The target was the sulfur carrier protein ThiS from Victivallales.

Target sequence: MEILWNGVPREISGGITVAEFLAACGMKPEAVVVELNDEITGAEELCRRLNAGDRLNAFRIVAGG

Starting nanobody, numbered sequentially along the chain: QVQLQESGGGLVQAGGSLRLSCAVSGISFSDANMYWYRQAPGKQRELVAIIRSDGSTAYADSAKGRFTISRDNTKNTVYLQMDNLKPEDTAVYYCNAYRELRNYWGQGTQVTVSS

Predicted complex (target, then binder):
Amino acid sequence: MEILWNGVPREISGGITVAEFLAACGMKPEAVVVELNDEITGAEELCRRLNAGDRLNAFRIVAGG
Amino acid sequence: QVQLQESGGGLVQAGGSLRLSCAVSGISFSDANMYWYRQAPGKQRELVAIIRSDGSTAYADSAKGRFTISRDNTKNTVYLQMDNLKPEDTAVYYCNAYRELRNYWGQGTQVTVSS
Repeated sequence: MEILWNGVPREISGGITVAEFLAACGMKPEAVVVELNDEITGAEELCRRLNAGDRLNAFRIVAGG
Repeated sequence: QVQLQESGGGLVQAGGSLRLSCAVSGISFSDANMYWYRQAPGKQRELVAIIRSDGSTAYADSAKGRFTISRDNTKNTVYLQMDNLKPEDTAVYYCNAYRELRNYWGQGTQVTVSS
């Protein structure tokens, strides 16, 4: 299936979760803000499965202080 | 009913400063994580800064060192202090409240930085 990952088409295995995809990309949940289809997706929602056509963004963040 | 109202935008010269405010009603503000986003013409909306309910902060690389997010739980308001503004900071700035698995977005405030 295909998703938009940070605005770029990406082929993924069907049925994987947001958490599984991020882990495969080497991203720690605490180091990013995740958006799924224009909504902030908190750590407690990362078990949601990805569907074809989903728009997934992750924004890297740095601690403020 | 949840309401987020941004204010403080305007026209400013490069190198100048602005402080944005976002007043929140209709939810428990002290339990919400608050975000500032921006969207420039023709671009995708991007994260700028976060202040969490525990007061911890984080920033996108483009904002770190120039922008400061803060909150005042007694006024149910989040702020974004923007210093050393550049023309590329020109955008509509949106606040977001995230609480109990729900996103609440404001209408946005325009910031325009002229050279």

All structures and binding outcomes described here were predicted by computation, and none was measured.

## Round 1: D31Y and N103L

The binder changes D31Y and N103L together scored far below the starting design, which remained the running best. D31, in CDR1, had no lasting contact with ThiS, whereas N103, in CDR3, lay against target E39 and I40 and hydrogen-bonded to the I40 backbone. The variant could not be placed reliably on the target. A leucine side chain cannot form hydrogen bonds, which may explain the loss, although the bulky new tyrosine could also have contributed.

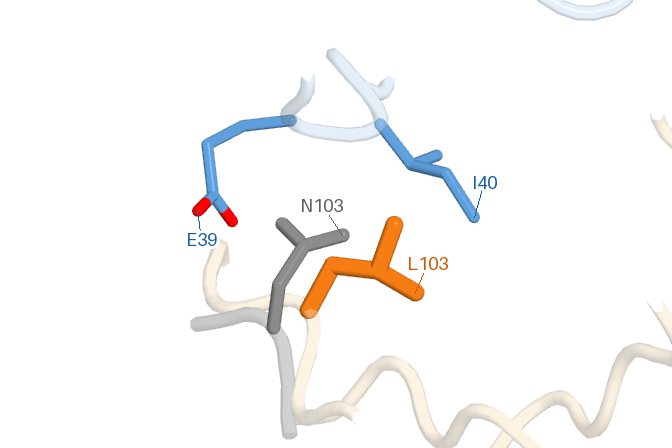
N103L near target E39 and I40, overlaid on the earlier pose, with the old side chain in gray, the new one in orange and target residues in blue. Throughout, dashed lines are the polar contacts of just the one model drawn; the text follows the consensus of the predictions, so the two can differ.

## Round 2: A58F and N96Y

Combining A58F with N96Y was predicted to diminish binding sharply, and both were discarded. Binder A58, in CDR2, had rested on target I61, and N96, in CDR3, on target I40. No dependable model of the complex emerged. Both changes put an aromatic ring where a small side chain already reached the target, so crowding at either site was a plausible cause.

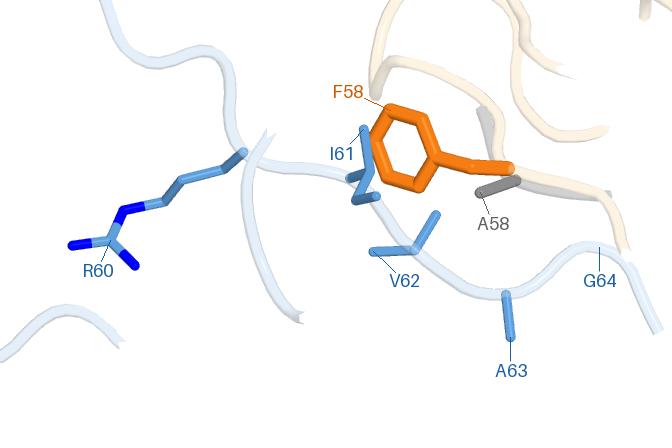
A58F beside target R60 to G64, overlaid on the earlier pose.

## Round 3: Y35V and Y59W

The variant carrying Y35V and Y59W scored far below the running best and was dropped. Binder Y35, in CDR1, had covered the hydrophobic target residues V33 and I40. Y59, in CDR2, had formed a backbone-to-backbone hydrogen bond with target V62 and leaned on G64. The variant's position on ThiS was uncertain. Valine may have been too short to span V33 and I40, or tryptophan too large to sit beside the target's C-terminal tail.

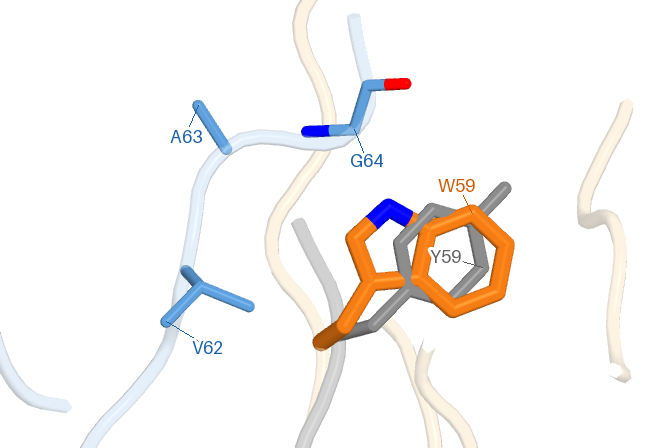
Y59W near target V62, A63 and G64, overlaid on the earlier pose.

## Round 4: Y98K and N103D

Y98K and N103D, both in CDR3, were predicted to diminish binding greatly and were not kept. Binder Y98 had lain across target I40 and G42, hydrogen-bonding to the G42 backbone and to E44 and E45. The variant had no trustworthy docking arrangement. Lysine might complement the glutamates, but it lacks the ring's flat surface. Aspartate at 103, meanwhile, would bring a negative charge close to target E39 and could not donate a hydrogen bond as asparagine can.

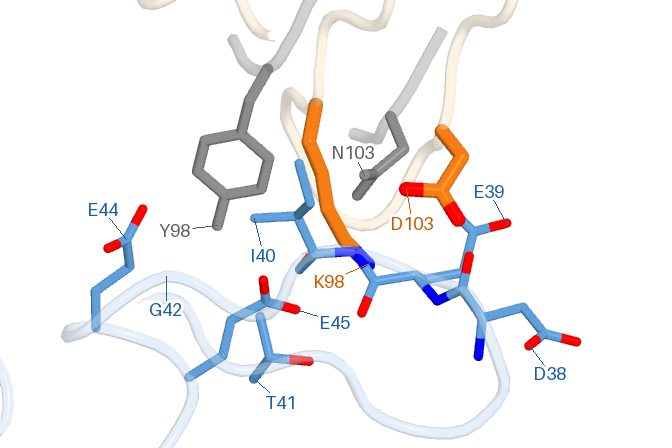
Y98K and N103D near target D38 to G42, E44 and E45, overlaid on the earlier pose.

## Round 5: A58S and Y98F

With A58S and Y98F, the design scored below the running best, and the pair was set aside. Binder S58 still touched target I61. F98 kept the ring's contact with target I40 and G42, but the hydrogen bonds to G42, E44 and E45 disappeared. This suggested that the tyrosine hydroxyl mattered, although a cost from placing polar serine against isoleucine could not be excluded.

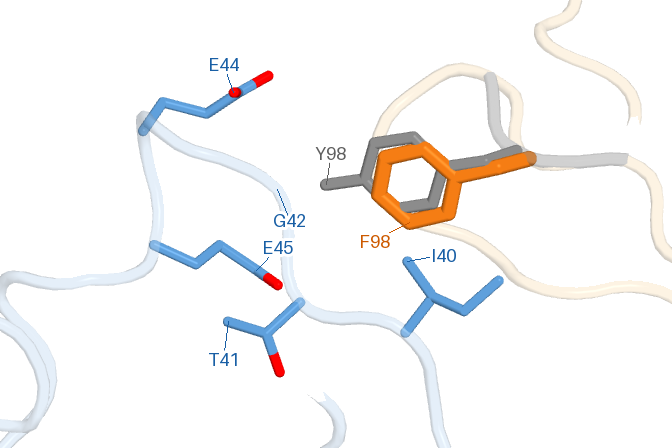
Y98F with target I40, T41, G42, E44 and E45.

## Round 6: N33D and R99I

N33D in CDR1 and R99I in CDR3 left predicted binding essentially unchanged, so the starting design stayed in place. Neither binder position engaged ThiS consistently before or after. Their distance from the target probably explained why even changes of charge made so little difference.

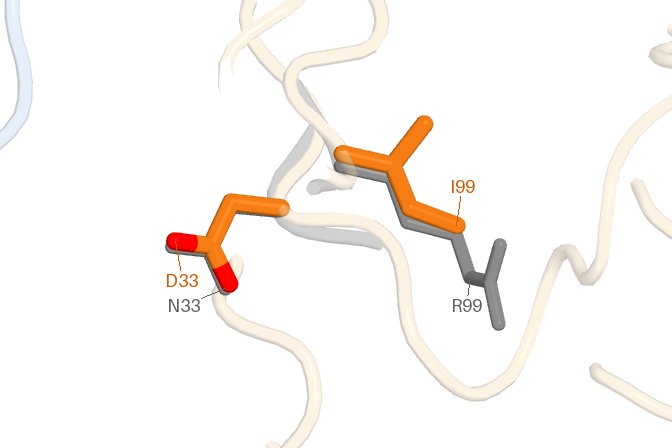
N33D and R99I, with no target residue close enough to be drawn.

## Round 7: I50L and L101R

The pairing of I50L with L101R was predicted to boost binding and became the running best. In CDR2, binder I50 had contacted target V33 and I61, while L50 retained only I61. In CDR3, R101 lay against target E44 and E45, as leucine had. A positive side chain suits these acidic helix residues in principle, but no salt bridge appeared, and the contacts did not establish which change helped.

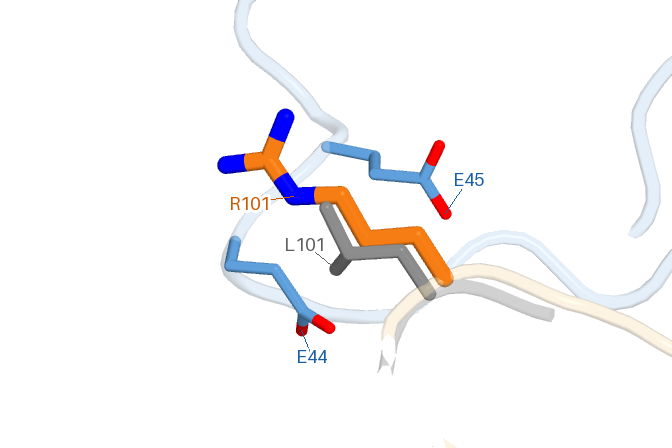
L101R beside target E44 and E45.

## Round 8: L50R and T57G

L50R and T57G, both in CDR2, scored far below the new running best and were rejected. Binder L50 had sat against target I61, and T57 had shared a backbone hydrogen bond with target G64. The prediction gave no reliable binding geometry. Arginine may have forced a charge into a hydrophobic contact. Glycine could still form the backbone bond, but its flexibility may have loosened that segment.

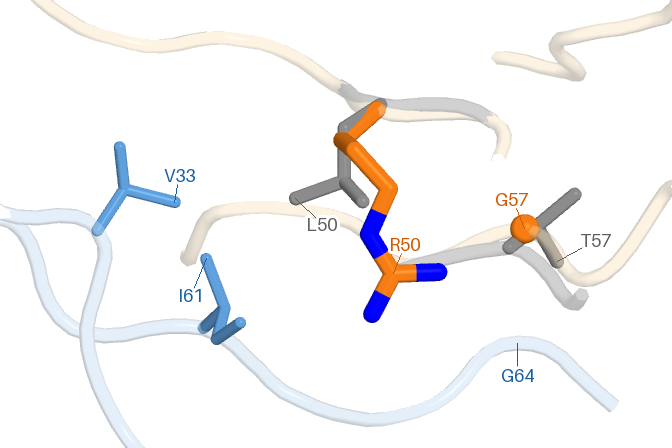
L50R and T57G near target V33, I61 and G64, overlaid on the earlier pose.

## Round 9: S28I and D31S

A variant with S28I and D31S scored about level with the running best and did not replace it. Both CDR1 positions stayed clear of the target. The tolerance of serine at binder position 31 suggested that losing the aspartate had not itself caused the drop in round 1.

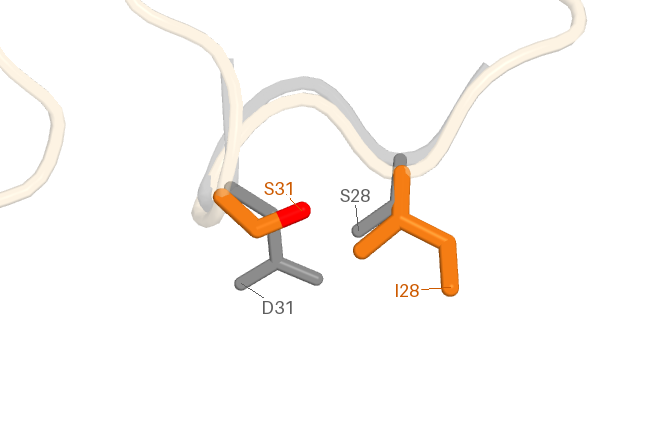
S28I and D31S, with no target residue near enough to be shown.

## Round 10: R52Y and A58W

Introducing R52Y and A58W into CDR2 was predicted to diminish binding markedly, and neither was carried forward. Binder R52 had only grazed target I61, whereas Y52 rested on it, and W58 met target F59 instead of I61. The binder shifted on ThiS. Its L50 exchanged target I61 for V33, its L47 lost V33, and its T57 lost the backbone bond to target G64. The larger rings seemed to gain local contacts at the expense of the overall fit, consistent with the crowding suspected in round 2.

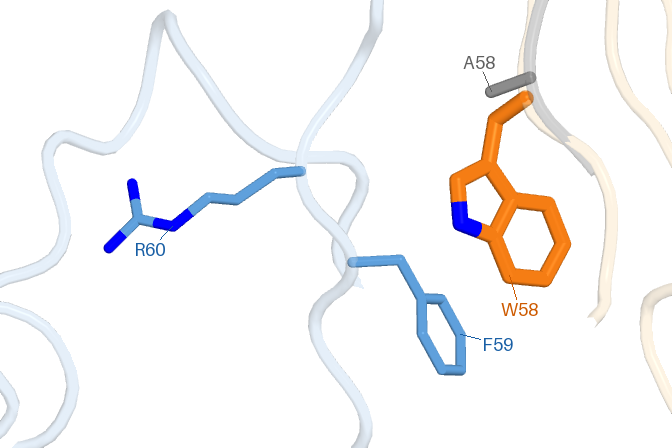
A58W near target F59 and R60, with the old binder overlaid on the new pose.

## Round 11: N96P and R99Y

The CDR3 changes N96P and R99Y scored above the running best, and both were adopted. Binder P96 kept the contact with target I40, and position 99 remained away from ThiS. Between them, binder Y98 gained close contact with target T41 and E45. Proline is compact and nonpolar, which suits an isoleucine partner, and its rigidity may have settled the loop, but its effect was not separated from that of Y99.

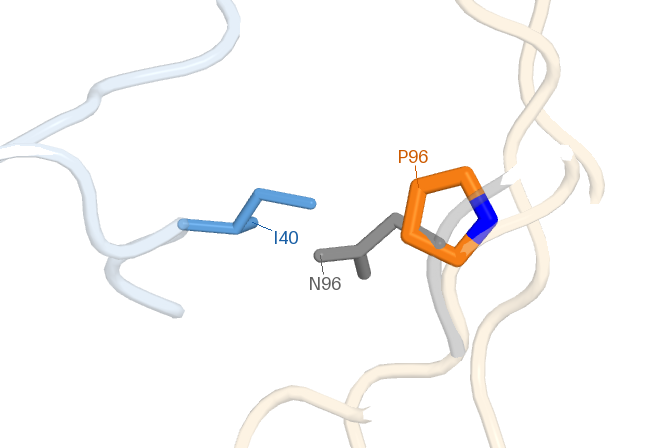
N96P against target I40.

## Round 12: Y98R and R101G

Y98R with R101G was predicted to diminish binding, and the running best stood. Binder R98 formed a salt bridge with target E45, hydrogen-bonded to the I40 backbone and touched I40 and T41, but gave up tyrosine's contacts with G42 and E44. G101 lost the contact arginine had made with target E45, while binder N103 traded its packing against target E39 for a hydrogen bond. The new polar interactions apparently did not make up for the lost surface at the two positions.

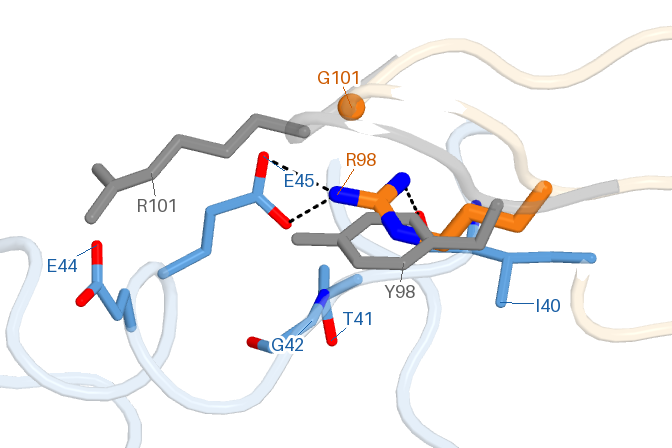
Y98R and R101G with target I40, T41, G42, E44 and E45.

## Round 13: F29A and E100R

Together, F29A in CDR1 and E100R in CDR3 were predicted to boost binding, giving a new running best. Neither position made a persistent target contact in either form, although binder L50 regained target V33. Replacing a negative charge with a positive one might favor this acidic face of ThiS, but the contacts offered no direct explanation for the gain.

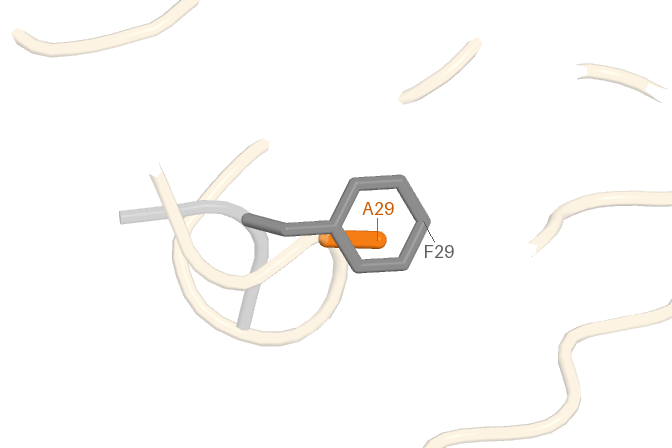
F29A, with no target residue within drawing range.

## Round 14: Y35R and Y59R

The design bearing Y35R and Y59R scored far below the running best and was abandoned. The binder tyrosines had covered target V33 and I40 and lined the tail at V62 and G64, respectively. With arginines there, no convincing complex was obtained. Both target surfaces are uncharged, so flexible, charged side chains were probably poor substitutes for the rings.

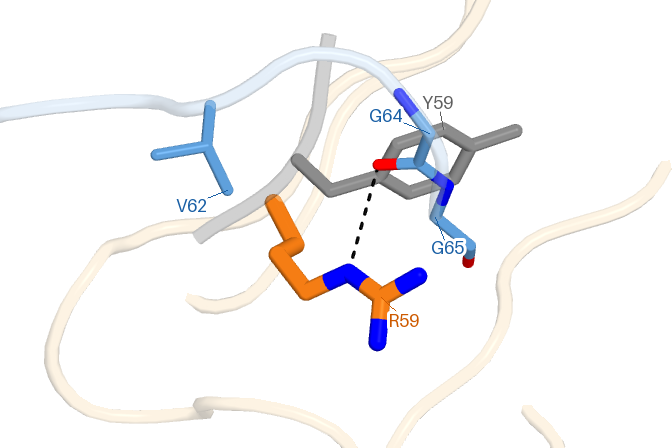
Y59R near target V62, G64 and G65.

## Round 15: Y35K and Y59F

A large fall in predicted binding followed Y35K and Y59F, and these too were discarded. The binder's placement was again unresolved. Phenylalanine preserves the ring and backbone that had met target V62 and G64, so lysine against hydrophobic V33 and I40 was the likelier culprit. The two tyrosines were only ever replaced together, however, which left their separate roles uncertain.

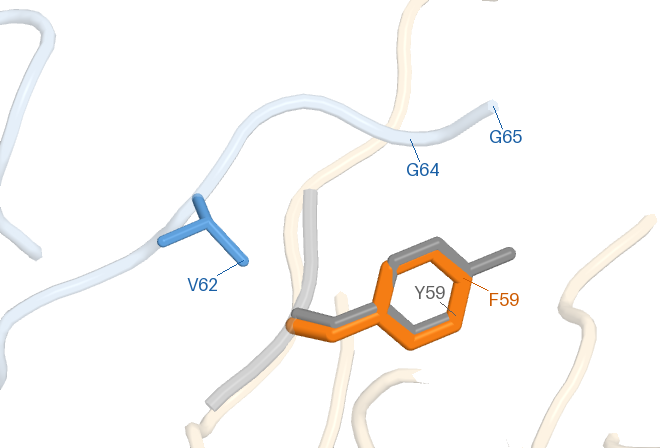
Y59F near target V62, G64 and G65, overlaid on the earlier pose.

## Round 16: L50I and R100E

Restoring the original residues through L50I and R100E had little effect on predicted binding, and the running best was retained. Binder I50 only brushed target V33 and I61, where leucine had sat more closely, and E100 stayed off the interface. Either hydrophobic isomer thus seemed acceptable at 50. The result also weakened the charge argument for round 13, pointing tentatively toward an indirect effect of F29A.

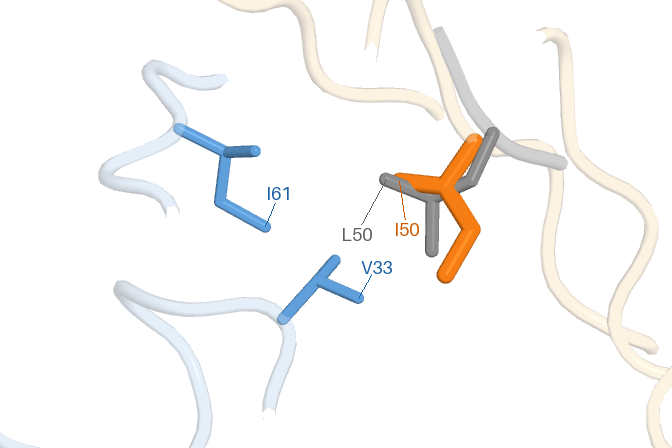
L50I with target V33 and I61.

## Round 17: Y99F and R101L

Y99F and R101L scored on a par with the running best and were not adopted. Binder position 99 still made no regular target contact, and L101 lay against target E44 and E45 just as arginine had. A positive charge at 101 therefore appeared dispensable in this background, leaving the gain in round 7 without a clear single cause.

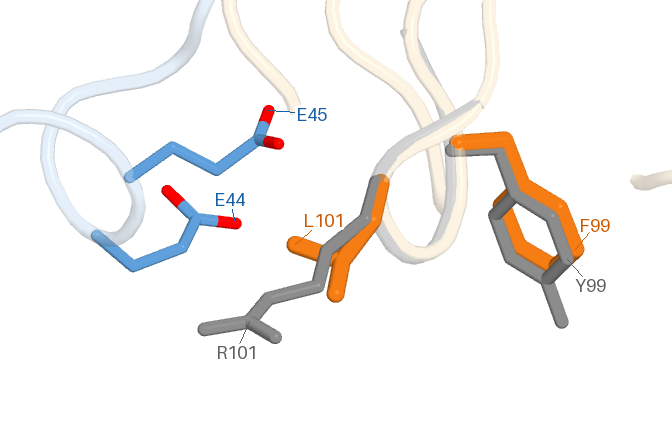
R101L and Y99F, with target E44 and E45.

## What the predictions favored

The best design overall came from round 13 and carried F29A, I50L, N96P, R99Y, E100R and L101R. It scored far above the starting nanobody, and its interface was predicted with confidence.

Final sequence: QVQLQESGGGLVQAGGSLRLSCAVSGISASDANMYWYRQAPGKQRELVALIRSDGSTAYADSAKGRFTISRDNTKNTVYLQMDNLKPEDTAVYYCPAYYRRRNYWGQGTQVTVSS

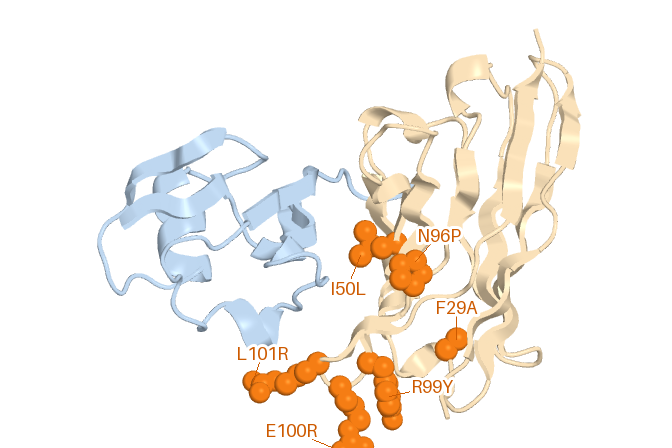
The final complex, with the target in pale blue, the binder in pale orange and side chains that differ from the start as orange spheres.

The predictions favored a binder that covered the hydrophobic target residues V33, I40, F59 and I61 with closely fitting, uncharged side chains. These were tyrosine at binder position 35, leucine at 47, leucine or isoleucine at 50, and compact residues at 58 and 96, where the best design had alanine and proline. Binder T57 and Y59 held the target's tail through backbone hydrogen bonds. The framework residues Y37, R45 and K64, never varied, hydrogen-bonded to target E35, the D38 backbone and the A63 backbone, respectively.

Along the target's stretch from E39 to E45, the models preferred tyrosine at binder position 98, which supplied both a ring and a hydrogen-bonding hydroxyl. They also favored keeping asparagine at 103 for the I40 backbone, and accepted either arginine or leucine at 101. Because changes came in pairs, these preferences were inferences. On that basis, the predictions argued against large rings at 58 and 96, charges at 35 and 50, glycine at 57 and 101, and replacing Y98 or N103, even with a charge that seemed to complement the target.